A binder at this site had to cover exposed hydrophobic side chains while accommodating the charged and polar groups around them, which are costly to bury without a partner. The site spanned a set of strands and the neighboring helix of a BolA/IbaG family iron-sulfur metabolism protein from Xanthomonadales, and the binder was a nanobody. Every structure and outcome here was computed, and no binding was measured.

Target sequence: MDSSVIHNLIAQGLPDAQVEVRGDDGVHFEALVVSAAFEGKLPLARHRMVYATLGELMGGAIHALSVRALTPVEAAARFQD

Starting nanobody: QVQLQESGGGLVQPGGSLRLSCAASGDTDSLVYVGWYRQAPGHQRELVAVKFSSTLIHYTESVKGRFTISRDNARKMVYLQMNSLKPEDTAVYYCNARKSLWRPPPPSEYNYWGQGTQVTVSS

Backbone model:
């Protein structure tokens, strides 16, 4: 599985999101997703929003995906490292 | 390597306007995220604005409707237009640019800061 497929599905399903996906081994993937749509939502709700963009591919072609779903404020805080 | 240099700071009266510029040099094509932060004496550096994409821009609440971040990739510039300035906006303003949301070590290779430009809003 190419990480670009995951990136494109998330970006299409969450059109105002900024998305970065990595998966050096082509099997285990990590996604960082920034969206204003996450504001006021608990982590579980955010993860469901991201997983919904992937549909039936979760559990099928996509075996292992971890998601970090951030609001713009949360993402900007990371920039102060 | 990327270097960032701010300019455009100065002294302005309340209600006035300033435009800050940030010139980027080096490997600037790899920069994805650009932003402005500010630090007043005795305070921690705080977010002013971050541009995540052409459609996702975040402003801290106290500057919404007054400040505008923009980016000119052809000129390798980042701007902050500051209107309706208030004494509370007095700070050193720092340009920030970043390659990625990931945090590969060391930070100096993916997250860049300018040296700052002073903005003083005073009558």
């Amino acid at each position: 599985m190419d990480s670009s497929v995951i990136h494109n599905l998330i970006a299409q399903g969450l059109p105002d999101a900024q998305v970065e996906v990595r998966g050096d081994d082509g099997v285990h993937f990590e996604a960082l997703v920034v969206s204003a749509a996450f504001e006021g939502k608990l982590p579980l709700a955010r993860h469901r929003m991201v997983y919904a963009t992937l549909g039936e591919l979760m559990g099928g072609a996509i075996h292992a995906l971890s998601v970090r779903a951030l609001t713009p404020v949360e993402a900007a805080a990371r920039f102060q490292d | 390597q990327v270097q960032l240099q701010e300019s455009g700071g100065g002294l302005v009266q309340p209600g006035g306007s300033l435009r800050l510029s940030c010139a980027a040099s080096g490997d600037t094509d790899s920069l994805v995220y650009v932003g402005w932060y500010r630090q007043a004496p005795g305070h921690q550096r705080e977010l002013v604005a971050v541009k995540f994409s052409s459609t996702l821009i975040h402003y801290t609440e106290s500057v919404k409707g007054r400040f505008t971040i923009s980016r000119d990739n052809a000129r390798k510039m980042v701007y902050l237009q500051m209107n309706s300035l208030k004494p509370e906006d007095t700070a050193v303003y720092y340009c920030n640019a970043r390659k990625s949301l990931w945090r590969p070590p060391p930070p100096s290779e993916y997250n860049y800061w300018g040296q700052g430009t002073q903005v003083t809003v005073s009558s």

Numbering ran sequentially along each chain rather than by an antibody scheme. All substitutions were in the nanobody, and each variant was built on and compared with the reference, the best design up to that point.

The first variant combined V50R in CDR2 with R98S in CDR3. Both original residues touched target F79, and R98 also bonded to the target's R78 backbone and formed a salt bridge with its D81. Computed binding went down sharply, and no reliable complex emerged. A charge beside the phenyl ring may have been unfavorable, but the two effects could not be separated.

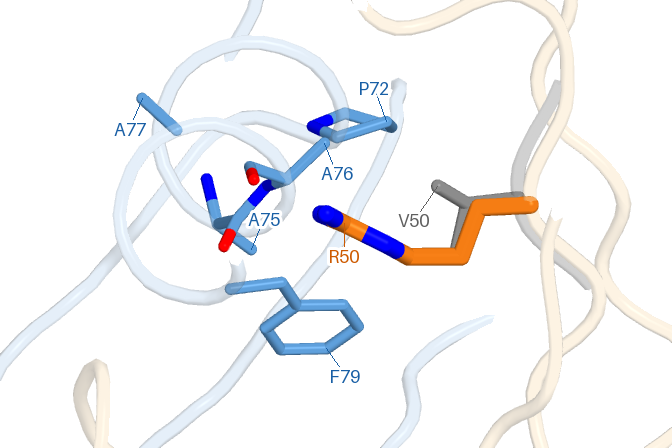
V50R laid onto the earlier design's pose near target A76 and F79, with the old side chain gray, the new one orange and target residues blue. Dashes in these pictures mark polar contacts in a single prediction; only those that persist from model to model count as bonds in the text.

F52M and L101V came next. F52 in CDR2 lay against target V34, P72, A75 and F79, while L101 in CDR3 covered E20, L32, V34 and F79 and bonded through its backbone to E20 and R78. The pair was predicted to be very damaging. M52 lost F79, and V101 lost V34 and the backbone bonds, suggesting a looser fit over the hydrophobic patch.

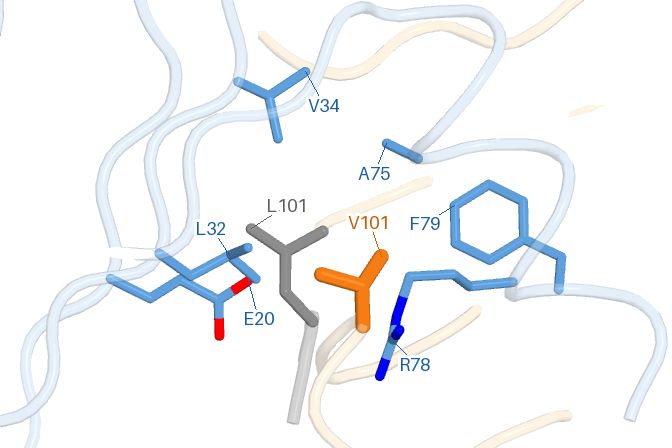
L101V with target E20, L32, V34 and F79.

L101D replaced the same leucine, together with N111H at a CDR3 residue that hydrogen-bonded to the target's F79 backbone. The result was a large predicted loss, with no dependable pose. A carboxylate among hydrophobic groups and close to target E20 was a plausible cause, though N111H may have contributed.

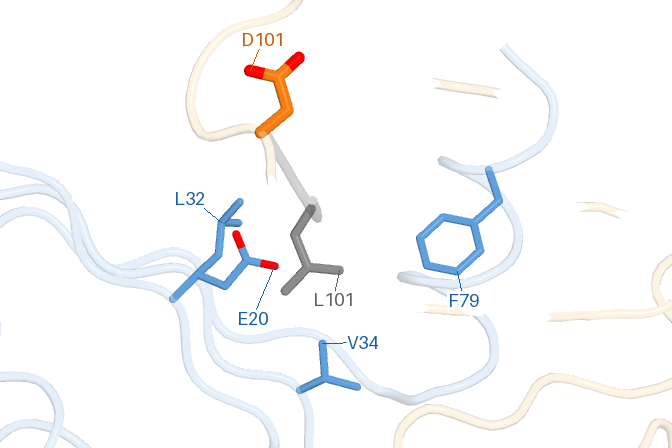
L101D laid onto the earlier design's pose, with target E20, L32, V34 and F79.

W102F and P106R both altered CDR3. W102 rested on target E20, R22, E30, A31 and L32, whereas P106 had no lasting contact. Computed binding stayed about level, and the reference was kept. F102 retained all but A31 and R106 found no steady partner, so a smaller ring appeared sufficient for this strand surface.

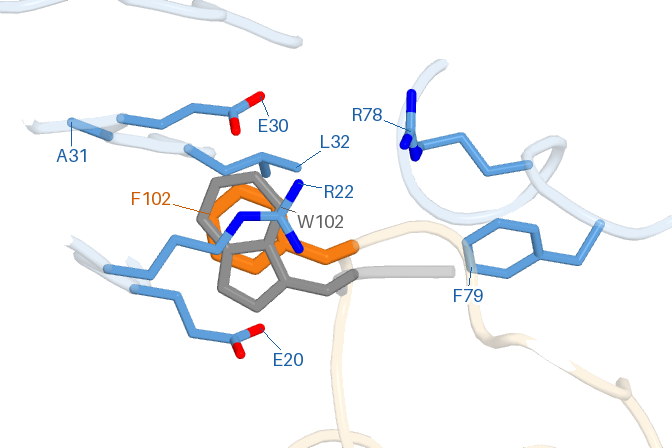
W102F with target E20, R22, E30 and L32.

L56F enlarged a CDR2 residue that touched target V34. It was predicted to be severely damaging. The nanobody could not be placed with confidence, perhaps because the rigid ring fitted poorly where leucine had been.

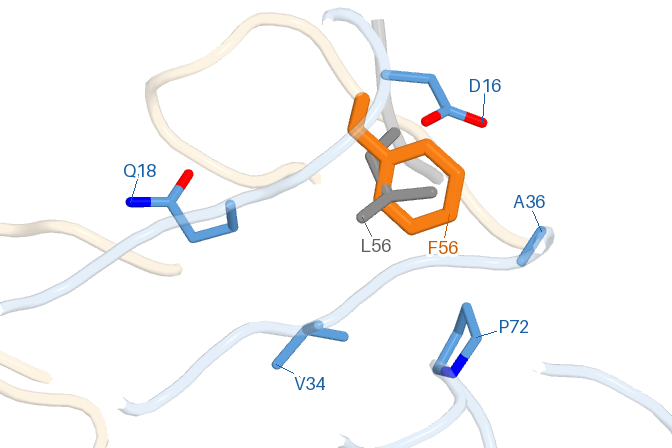
L56F with target V34, A36 and P72.

L56V shortened that same side chain next to target V34. This also brought a large predicted loss. V56 touched target A17 and P72 instead, while nanobody Y37 lost its hold on A76 and Q80. With both a larger and a smaller residue faring badly, leucine's particular shape seemed to matter.

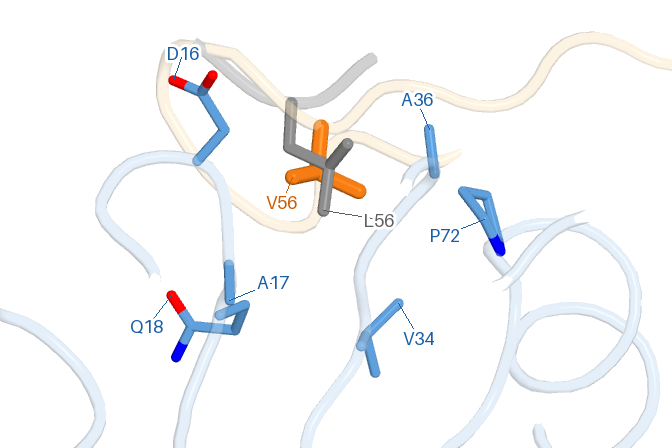
L56V with target A17, V34 and P72.

R98W put an indole in place of the arginine that engaged target R78, F79 and D81. Computed binding went down. W98 kept only F79, and nanobody Y33, V50 and F52 all lost contact with that ring, suggesting that the bulky indole disturbed the packing around it.

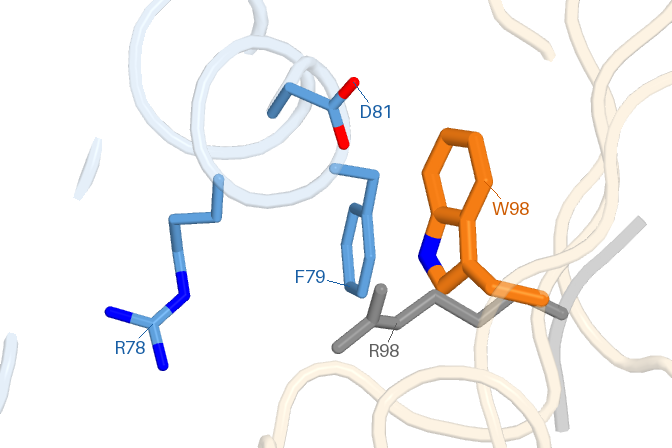
R98W with target R78, F79 and D81.

S100H changed a CDR3 serine that hydrogen-bonded to target E20. The prediction was a loss. H100 only grazed E20, and nanobody Y33 lost its bonds to Q18 and E20. The imidazole was probably too large for this polar cluster.

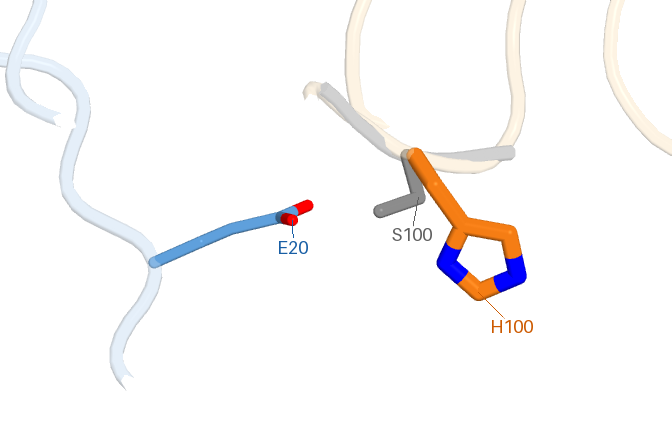
S100H with target E20.

L56S was paired with R103S. L56 touched target V34, and R103 in CDR3 formed a salt bridge with D81 while lying against the like-charged R78. Together they were predicted to be damaging. S56 hydrogen-bonded to target D16 and the A36 backbone, S103 made no steady contact, and nanobody Y33 lost its polar bonds. The new bonds apparently did not make up for what was given up.

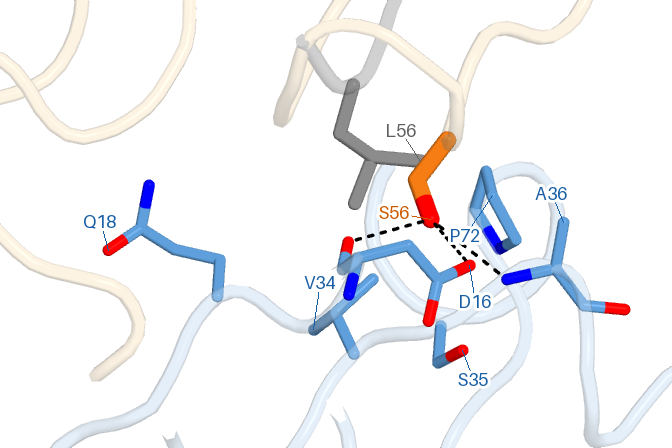
L56S with target D16, V34 and A36.

Y33L removed the CDR1 tyrosine that hydrogen-bonded to target Q18 and E20 and leaned on F79. Computed binding fell. L33 had no stable contact, and nanobody V50 and F52 came away from F79. Leucine presumably lacked both the reach and the hydroxyl for this position.

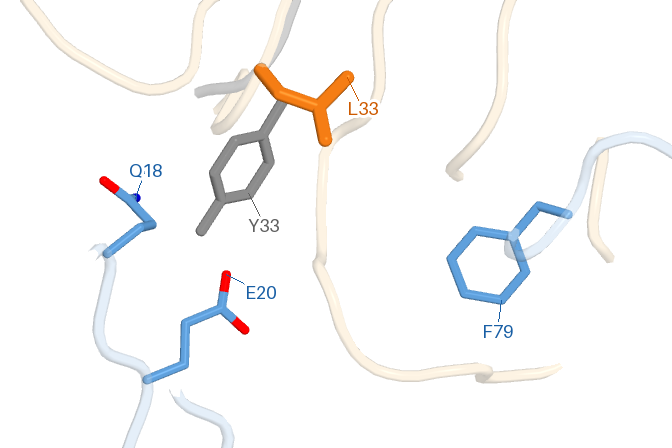
Y33L with target Q18, E20 and F79.

L56F returned alongside L101A, changing the leucine on target V34 and the one spanning E20, L32, V34 and F79. A large predicted loss followed. F56 lay on target A36 and P72, and A101 kept its backbone bonds, but neither reached V34. Since L56F had been very damaging alone, the alanine's share was unclear.

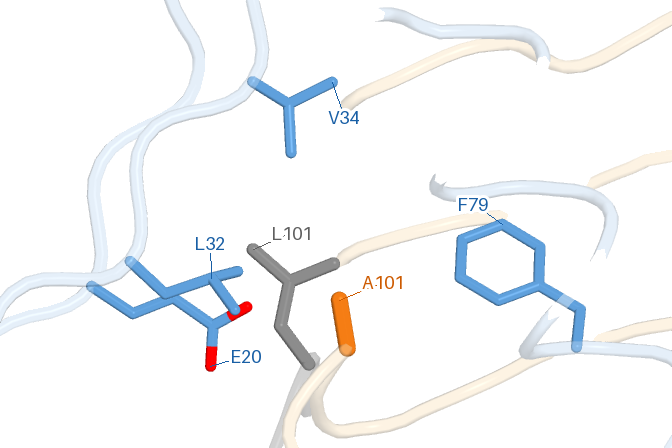
L101A with target E20, L32, V34 and F79.

W102F was then made by itself, at the ring lying across target E20, R22, E30, A31 and L32. It was predicted to be advantageous, and this variant became the reference. F102 gave up A31, while nanobody Y37, F52 and L101 gained contact with target F79, A76 and R78, respectively. The smaller ring may have let the nanobody settle against the helix, and P106R seemed to have masked that benefit earlier.

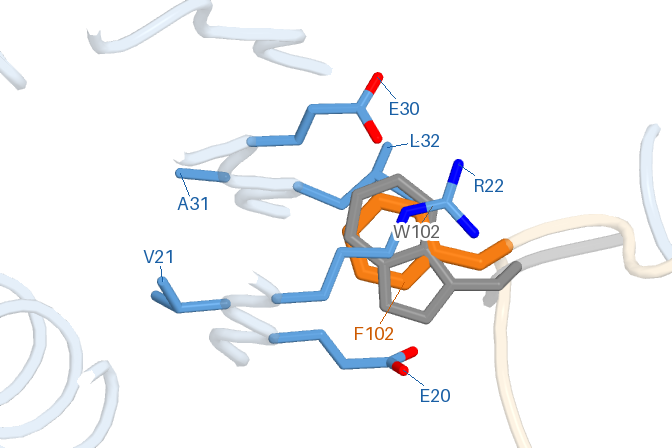
W102F with target E20, R22, E30 and L32.

Y33H and F52T changed two aromatics at once. Y33 engaged target Q18, E20 and F79, and F52 now covered V34, P72, A75 and A76. Computed binding dropped steeply, leaving no trustworthy pose. Shorter, more polar residues probably covered the hydrophobic surface poorly, though neither was tested alone.

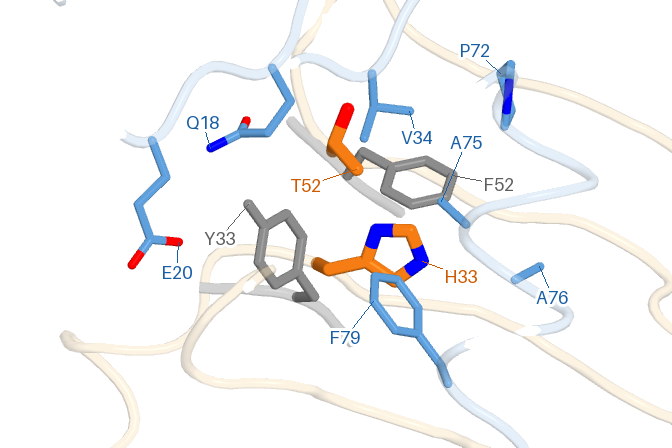
F52T and Y33H with target Q18, E20, V34, P72 and F79.

T55R in CDR2 and P104G in CDR3 replaced residues with no steady target contact. Computed binding went up, and both were carried into the reference along with F102. R55 only brushed target P15 and D16, G104 made no stable contact, and nanobody L101 gained contact with E20 and V34. Attraction to D16 or a more flexible CDR3 could have helped, but the contacts did not settle which.

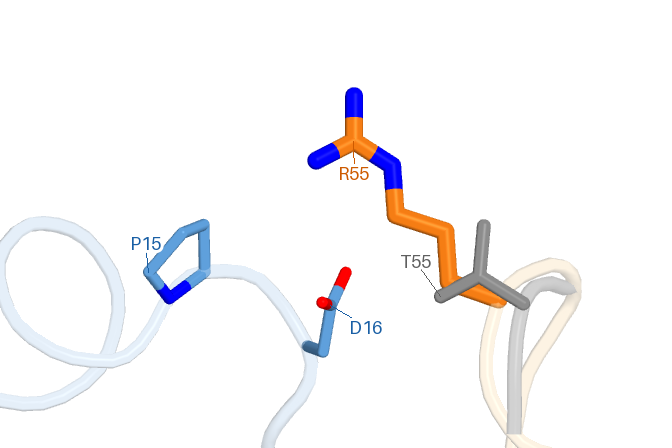
T55R with target P15 and D16.

Y33F deleted just the hydroxyl of the tyrosine bonded to target Q18 and E20. The predicted loss was large. F33 touched target A76 and F79, while nanobody S53 and S54 took over bonding to Q18. As with Y33L, the interface rearranged, suggesting that the hydroxyl helped hold the nanobody in register.

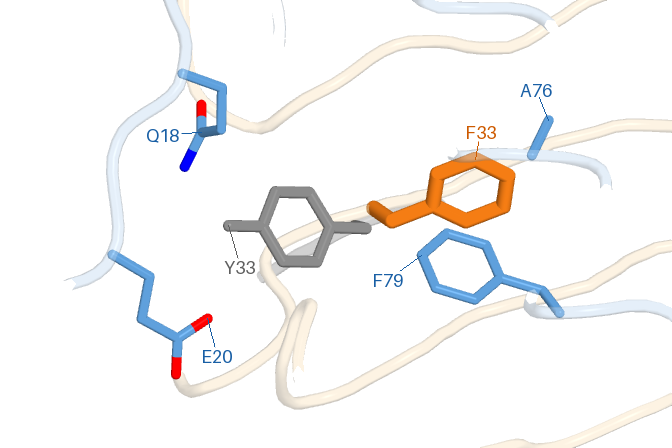
Y33F with target Q18, E20, A76 and F79.

N96T and R103F were combined in CDR3. N96 scarcely reached target F79, and R103 lay against R78 and paired with D81. This variant was predicted to be damaging. T96 touched F79 and F103 stayed on R78, but the salt bridge was gone and nanobody F52 lost V34 and F79. Those losses may have outweighed any relief of repulsion from target R78.

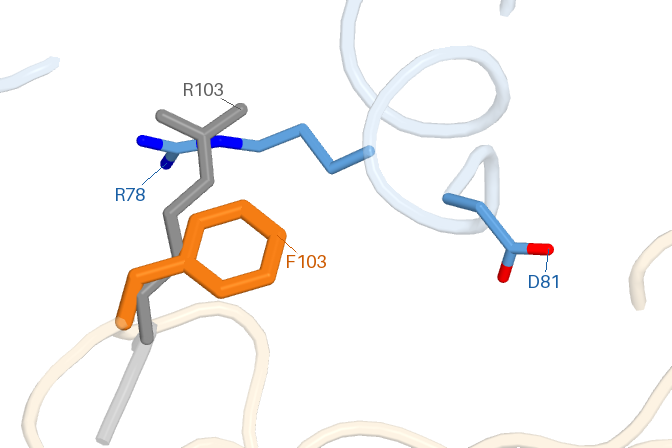
R103F with target R78 and D81.

R98G and L101V shrank the arginine engaging target R78, F79 and D81 and the leucine on the hydrophobic patch. The pair was predicted to be tolerated, and the reference stood. G98 had no steady contact and nanobody Y33 lost its polar bonds, but V101 kept all of leucine's partners, and nanobody R55 and L56 gained contacts at target D16, A17 and Q18. R98 was thus apparently dispensable in this setting, so the R98W loss may have owed more to bulk than to the missing charge.

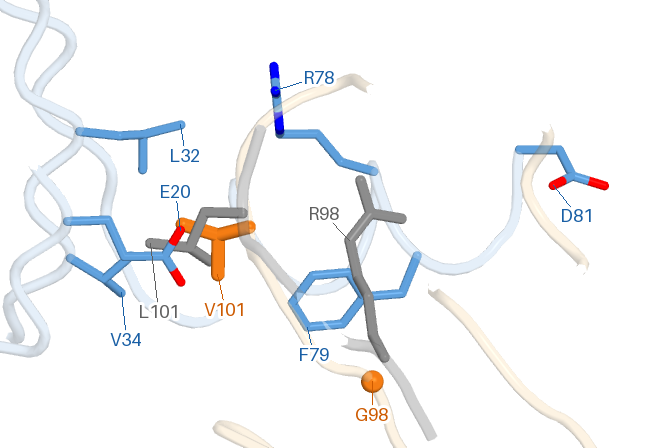
L101V and R98G with target L32, V34, F79 and D81.

H58L was made with N111K. H58 in CDR2 rested on target P72 and V73, and N111 hydrogen-bonded to D81 and the F79 backbone. Computed binding went down markedly. L58 kept the same partners, K111 bonded only to the D81 backbone, and nanobody Y33 lost Q18 and its bond to E20. The longer lysine may have shifted the pose, but its effect was not isolated.

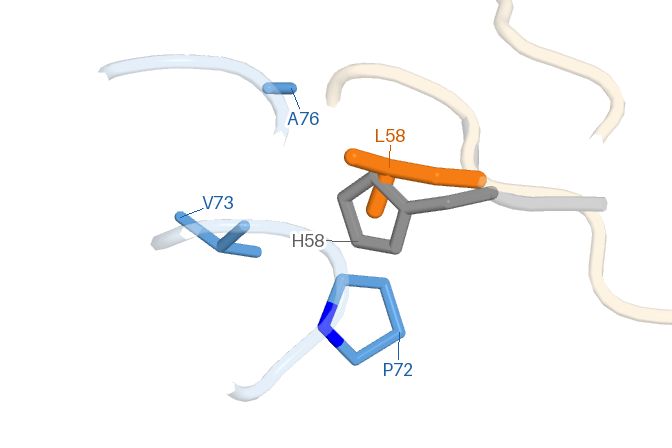
H58L with target P72, V73 and A76.

F52M and S53Y altered neighbors in CDR2. F52 spanned target Q18, V34, P72, A75 and F79, while S53 was in marginal contact with Q18. They gave a large predicted loss. M52 kept only Q18 and V34, and Y53 bonded to Q18 through its backbone. Both F52M variants lost the contact between this position and F79, hinting that methionine bridged strand and helix less well than the ring.

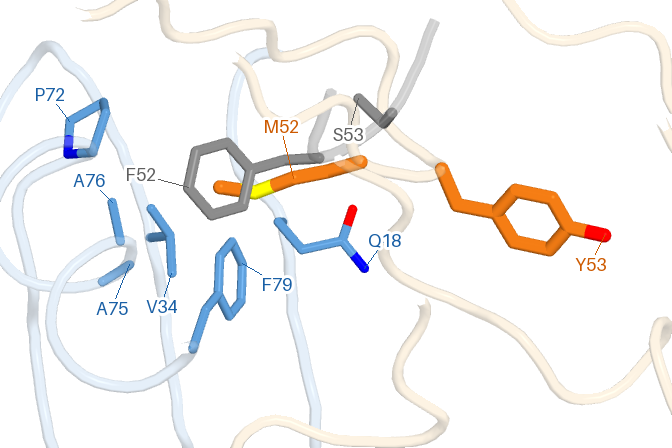
F52M and S53Y with target Q18, V34, P72, A75 and F79.

The best design overall carried T55R, W102F and P104G. Its predicted binding was far better than that of the start, and its interface was modelled with confidence.

Final nanobody: QVQLQESGGGLVQPGGSLRLSCAASGDTDSLVYVGWYRQAPGHQRELVAVKFSSRLIHYTESVKGRFTISRDNARKMVYLQMNSLKPEDTAVYYCNARKSLFRGPPPSEYNYWGQGTQVTVSS

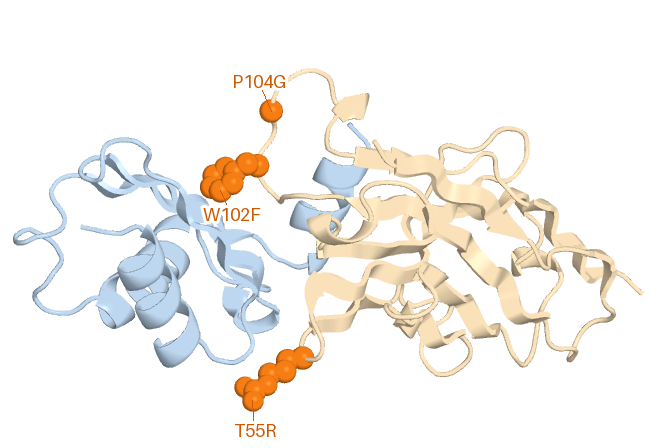
The final complex, with the target pale blue, the nanobody pale orange and the side chains that differ from the start as orange spheres.

Overall, the predictions favored close hydrophobic coverage of target L32, V34 and F79, supplied by nanobody V50, F52, L56 and L101, with valine tolerated at 101 in one combination. They favored tyrosine at 33 and a small serine at 100 facing the target's Q18 and E20, and phenylalanine over tryptophan at 102. Nanobody R98, R103 and N111 complemented the target's R78 to D81 stretch, although R98 was not always needed. R55 and G104 were favored as a pair at the periphery.

The predictions argued against removing the Y33 hydroxyl, resizing L56 or adding bulk at 98 or 100. On the weaker evidence of paired substitutions, they also disfavored replacing F52 or R103, changing H58 and N111 together, and placing charges at 50 or 101 against the hydrophobic patch.